# Fitting a minibinder to a helical face of MazG

The surface this binder covers is mostly one side of a helix, where exposed leucines sit among charged side chains, with a short stretch of loop beyond. It belongs to the target, an Actinoplanes protein containing a putative MazG NTP pyrophosphohydrolase catalytic core domain.

Target sequence: MDIWAEAKRWRSFLDERNGTSDLELTLRILKLTEESGEAAQAWIGMLGQNPRKGVTHTREQVAGELADVVFTALVALESIGVDAEEAVRSCAVKAATYLPPE

Starting binder, 73 residues: GLSKEERKKIVEEIAAPLGALFQAAKDIIKRDPASKEDEKRAEKRIDKVIKAWKGIFVKPEDRELFEKLMKKY

At one end of the site, the target's Leu23 and Leu27 lie beside acidic Asp22 and Glu24. Leu30 and Glu34 occupy the middle, and Gly37, Ala40, Gln41 and Ile44 lead toward the loop at Asn50. The binder meets this surface mainly with the first two of its three helices.

All structures and binding outcomes here are computer predictions, with nothing measured. Each mutant is made from, and compared with, the working design, meaning the best one so far.

## The two contact helices

Is the I29F/V49A/A52E mutant predicted to be a poorer binder than the starting design?

Result: Yes, far poorer. In the starting binder, Ile29 rests on target Leu23, Val49 on Leu30 and Glu34, and Ala52 on Gly37 and Glu38. The mutant cannot be placed reliably, but glutamate at 52 plausibly brings both bulk and repulsion to a tight, acidic spot.

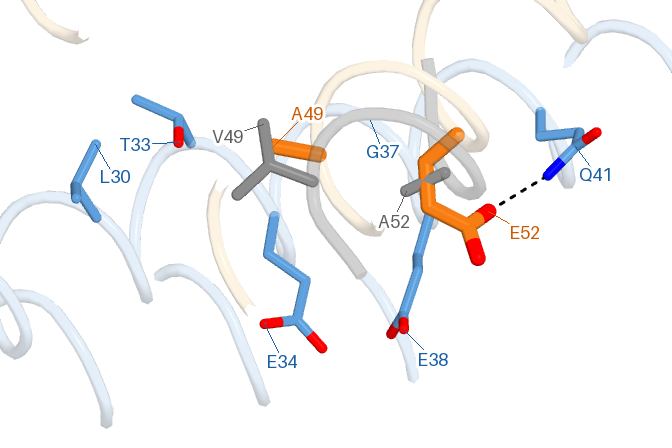
A52E and V49A near target Leu30, Glu34, Gly37 and Glu38, with old side chains gray, new ones orange and target residues blue. Throughout, dashed lines are the polar contacts of just the one model drawn; only those that persist from model to model count as bonds in the text.

Does I28S/R45M/V49M compromise predicted binding?

Result: Yes, it does, and the binder's position becomes uncertain. Its Ile28 normally lies against target Asp22 and Leu23, while its Arg45 forms a salt bridge with Glu34, which Val49 also touches. Serine offers less packing surface and methionine cannot replace a polar bond, so either may contribute.

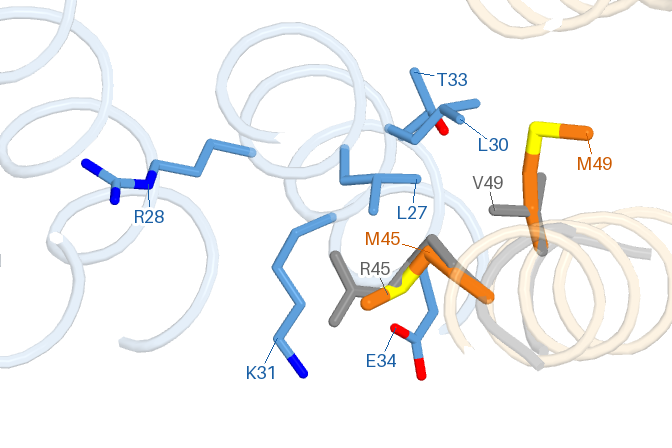
R45M and V49M beside target Leu27, Leu30, Lys31 and Glu34.

Does A25S/I28Y/I29E/W53S make the modelled binder stickier?

Result: No, much less sticky, with no dependable bound structure. Binder Ala25, Ile28 and Ile29 originally gather around target Leu23, and Trp53 covers Ser36 and Gly37 while hydrogen bonding to the backbone of Thr33. More polar replacements probably erode both patches.

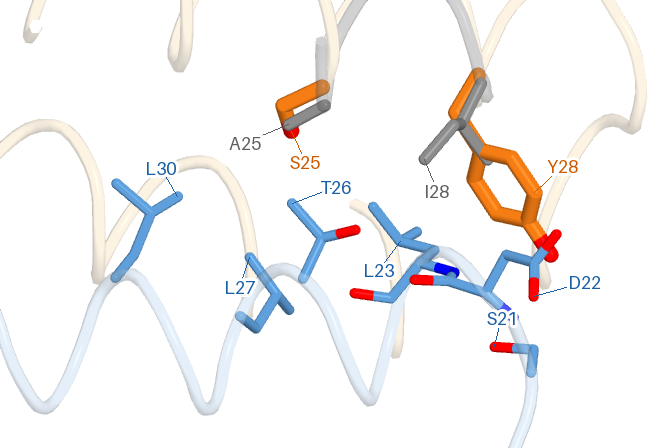
I28Y and A25S, laid onto the earlier design's pose, near target Asp22, Leu23 and Thr26.

Suppose I28L and W53Q are introduced. What happens to predicted binding?

Result: It weakens, and no clear docking emerges. Leucine keeps binder position 28 hydrophobic, so suspicion falls on the lost tryptophan, whose broad ring suits the flat surface at target Gly37. The two mutations are not separated, however.

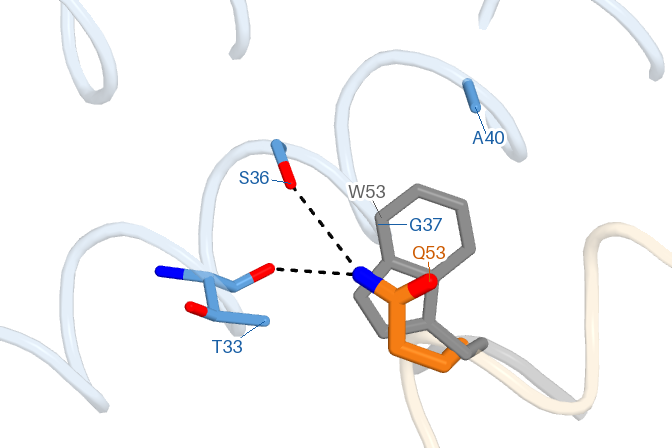
W53Q opposite target Thr33, Ser36, Gly37 and Ala40.

Is the L18I/I56V mutant expected to be a poorer binder?

Result: No, it is predicted to be better, and both mutations enter the working design. Binder Ile18 settles against target Thr33, which leucine only grazes. The smaller Val56 keeps target Ala40 and Ile44 while easing off Gln41. Both changes preserve hydrophobic character, suggesting a gain in shape fit at one or both sites.

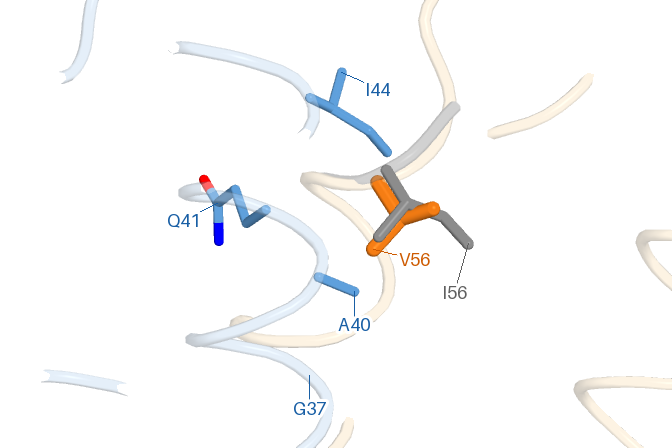
I56V beside target Ala40, Gln41 and Ile44.

## The middle of the target helix and its flanks

Does R45Y/K48H/A52Y compromise computed binding?

Result: Yes, severely. Binder Arg45, Lys48 and Ala52 all meet target Glu34 in the working design. The mutant's contacts cannot be trusted, but rigid rings may simply not fit where flexible chains and a methyl group do.

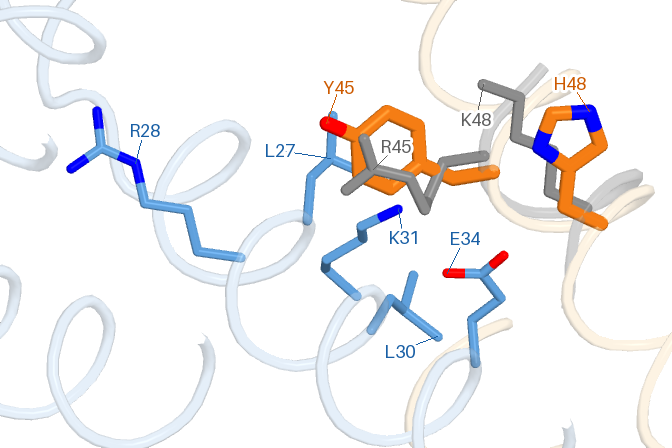
R45Y and K48H near target Leu30, Lys31 and Glu34.

Is A25L/R41M predicted to make the binder stickier?

Result: No, far less sticky, and it finds no convincing position. Binder Ala25 sits just off target Leu23, Thr26 and Leu30, where leucine could wedge the helices apart. Methionine also cannot reproduce the salt bridge from binder Arg41 to target Glu24.

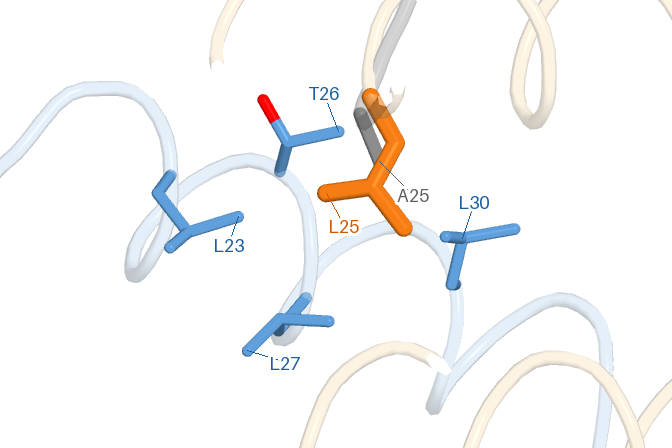
A25L facing target Leu23, Thr26, Leu27 and Leu30.

Suppose the binder takes A24V and R45Q. How does binding respond?

Result: It is predicted to improve, and both are carried forward. Binder Gln45 trades arginine's salt bridge for a hydrogen bond to target Glu34, bonds to the backbone of Leu30 instead of Leu27, and still leans on Leu30 and Lys31. Binder Val24 brushes target Thr26, while binder Ser35 loses contact with Leu23. One reading is that neutral glutamine satisfies Glu34 without putting a positive charge beside Lys31, though Val24 may share the credit.

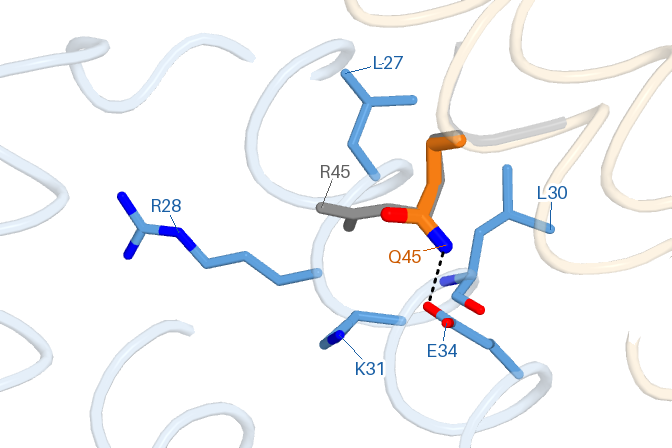
R45Q among target Leu27, Leu30, Lys31 and Glu34.

Is R41E/K51E/A52S a poorer binder in the prediction?

Result: Yes, by a wide margin, and its placement is unresolved. Binder Arg41 pairs with target Glu24, so reversing its charge probably turns attraction into repulsion. Binder Lys51 only skims target Gln41, but glutamate there adds more negative charge, and serine puts a hydroxyl into Ala52's snug site.

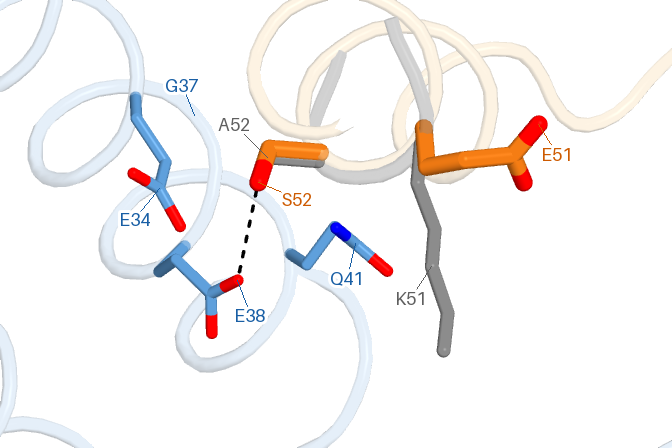
A52S and K51E near target Glu34, Gly37, Glu38 and Gln41.

Does A42F/A52D compromise modelled binding?

Result: Yes, greatly, leaving no reliable complex. Both binder alanines lie directly against the target, Ala42 on Leu27 and Ala52 on Gly37 between Glu34 and Glu38. Phenylalanine is probably too large for the first site, and aspartate would face like charges at the second.

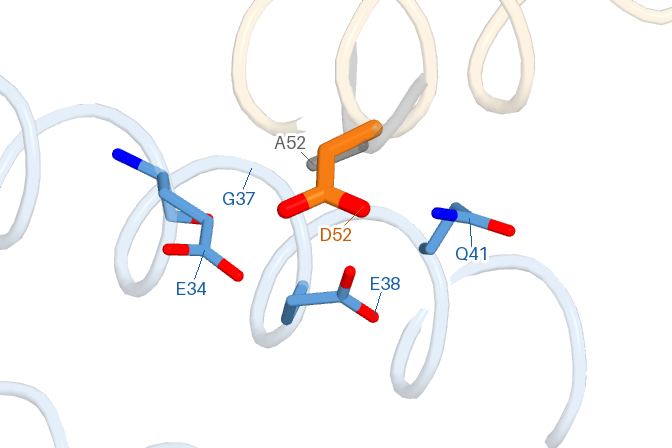
A52D, laid onto the earlier design's pose, beside target Glu34, Gly37 and Glu38.

## The leucine patch and the loops

Does A25S/D38Y/A42H make the binder stickier in the prediction?

Result: No, much less sticky. Binder Tyr38 makes fuller contact with target Leu23 than aspartate does, His42 retains Leu27, and Ser25 still touches only lightly. Target Leu27 loses binder Arg41 and gains Gln45. Crowding is possible, but these contacts do not explain so large a drop.

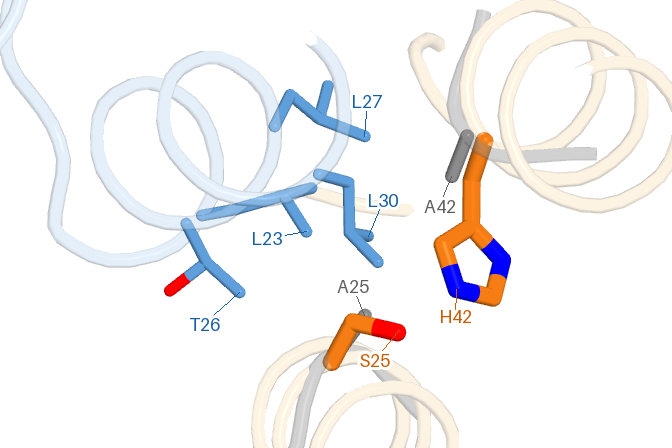
A25S and A42H near target Leu23, Thr26, Leu27 and Leu30.

Suppose K9A, P17E, V58T and K59H are made together. What happens to binding?

Result: It is expected to weaken. Binder Thr58 meets target Asn50 just as valine does, and the other positions have no lasting target contact before or after. The interface shows no evident cause.

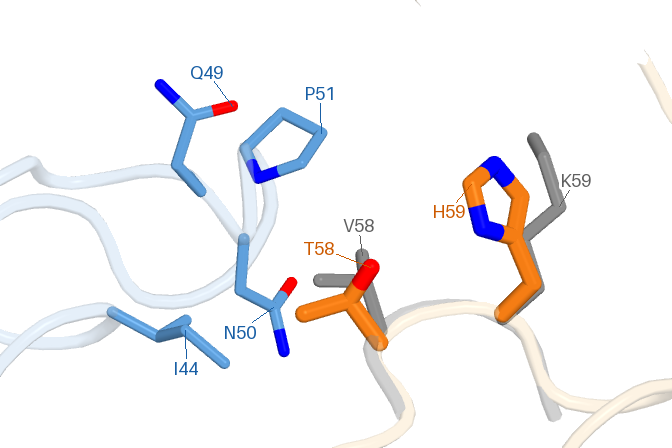
V58T and K59H by target Gln49, Asn50 and Pro51.

Is the R41N/Q45Y mutant predicted to bind more poorly?

Result: Yes, far more poorly, with no trustworthy arrangement to inspect. It replaces the binder's polar partners for both target Glu24 and Glu34. Asparagine is uncharged and probably too short to stand in for Arg41, while tyrosine may be too bulky for Gln45's place.

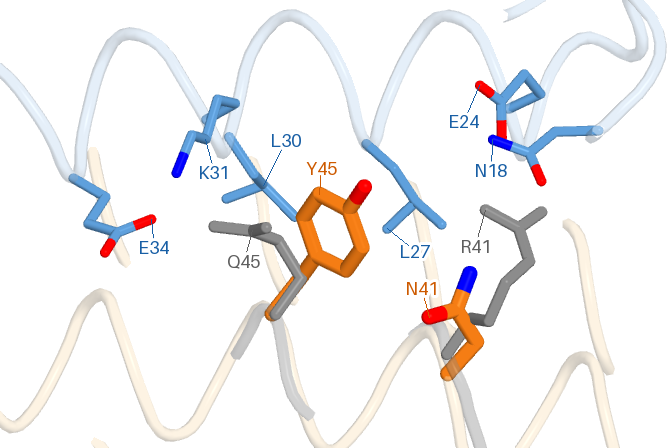
Q45Y and R41N near target Asn18, Glu24, Lys31 and Glu34.

Does A34L/P60E compromise predicted binding?

Result: Yes, it does. Leu34, in a binder loop, rests on target Leu23 where alanine hardly reaches, and binder Gln45 gains Leu27. Position 60 in helix 3 stays out of contact either way. The loss is unexplained, and it shows that extra contact need not help.

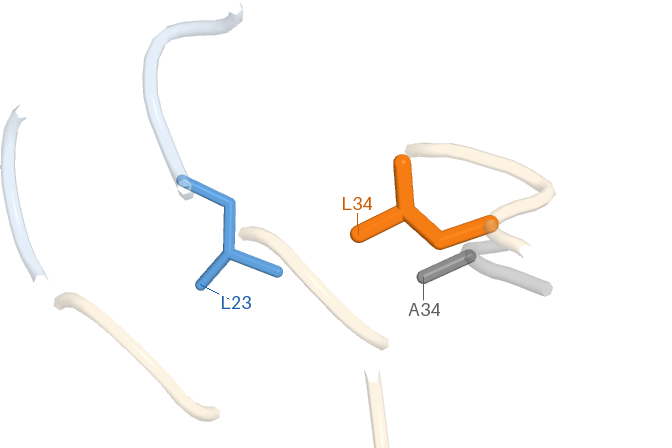
A34L beside target Leu23.

Does F22Y/A42I make the modelled binder stickier?

Result: No, far less sticky. Binder Phe22 lies against target Leu30, but tyrosine loses that contact, perhaps because its hydroxyl is costly to bury. Ile42 meets target Leu23 in place of Leu27. Binder Asp38 also gains Leu23, and Gln45 exchanges Lys31 for Leu27, suggesting that helix 2 sits differently.

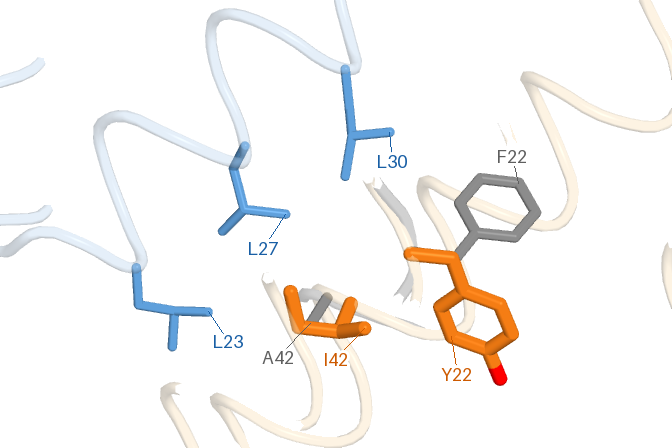
A42I and F22Y around target Leu23, Leu27 and Leu30.

## The rim and the acidic end

Suppose D27N, P33K, E43Q and R63Q are introduced. What happens to binding?

Result: It is predicted to improve, and all four join the working design. None of the new side chains holds a target contact, and position 63 gives up a glancing one with target Asn50. Elsewhere, binder Arg31 gains a salt bridge to target Asp22. Removing two acids and adding a lysine may suit this acidic end of the site, though no single mutation can be credited.

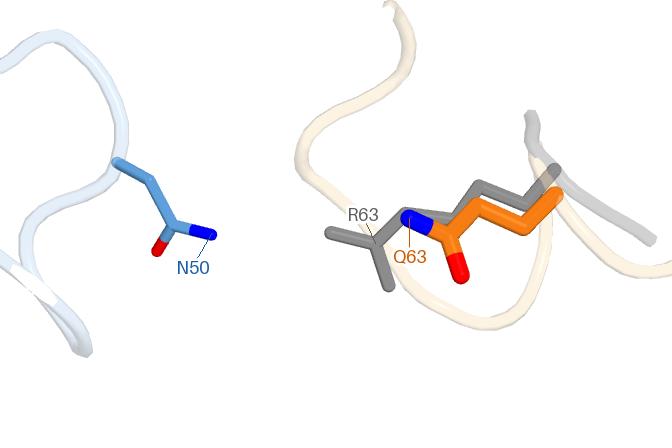
R63Q near target Asn50.

Is I46M/P60E/K72G expected to be a poorer binder than the working design?

Result: No, it is computed to be better, so all three are kept. Binder Met46 only grazes target Leu30, as isoleucine does, and positions 60 and 72 stay off the target, so the contacts offer no explanation. P60E has now appeared in both a loss and a gain, leaving its own effect unknown.

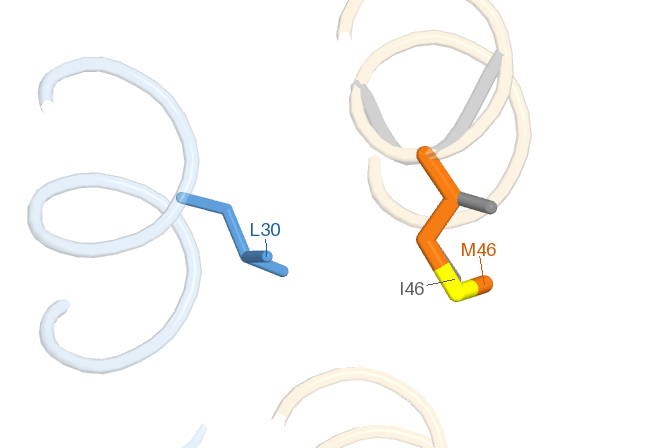
I46M near target Leu30.

Does I18L/R41K compromise predicted binding?

Result: Yes, sharply. Binder Lys41 keeps target Leu27 and hydrogen bonds to Asn18, but loses arginine's salt bridge to Glu24. Leu18 restores the starting residue and here touches target Thr33 more fully than isoleucine. The lost bridge seems the likelier cause, which would mean that arginine's reach and forked tip matter as well as its charge.

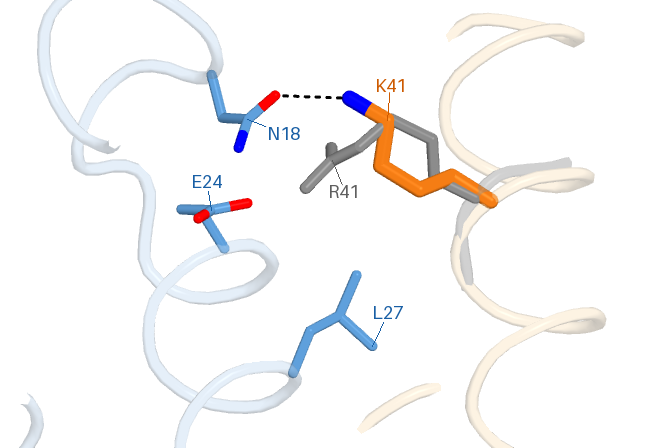
R41K among target Asn18, Glu24 and Leu27.

## What this surface wants from a binder

The best design overall is the I46M/P60E/K72G mutant, which also inherits L18I, I56V, A24V, R45Q, D27N, P33K, E43Q and R63Q. Its predicted binding is far better than the starting design's, and its interface is modelled with confidence.

Final sequence: GLSKEERKKIVEEIAAPIGALFQVAKNIIKRDKASKEDEKRAQKQMDKVIKAWKGVFVKEEDQELFEKLMKGY

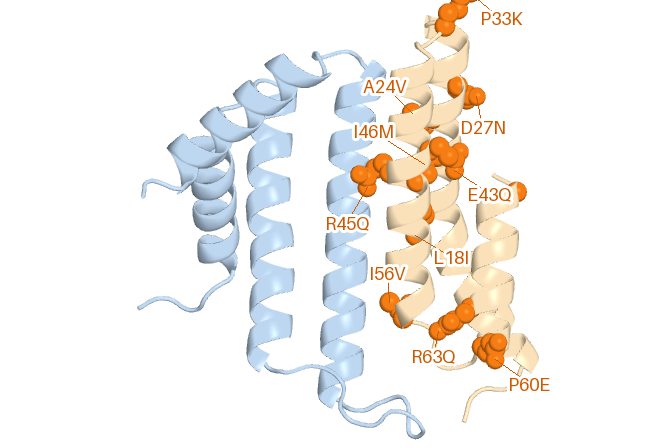
The whole final complex, with the target pale blue, the binder pale orange and side chains that differ from the start as orange spheres.

Every mutant carries several mutations, so lessons about single positions are inferences. The predictions favor a hydrophobic strip on binder helix 1, with Leu21 and Phe22 over target Leu30, and Ile28 and Ile29 over Leu23. On helix 2, they favor Val49 against target Leu30 and Glu34, Trp53's flat ring across Ser36 and Gly37, and a compact Val56 at Ala40 and Ile44. Where the helices come close, at binder positions 25, 42 and 52, no mutant that replaces alanine keeps pace.

Around this core, the favored polar links run from binder Arg41 to target Glu24, from Arg31 to Asp22, and from a neutral Gln45 to Glu34. The predictions argue against replacing Arg41, even with lysine, and against larger side chains at the close alanines, tyrosine at 45, polar substitutes for Trp53, and acids facing the target's glutamates.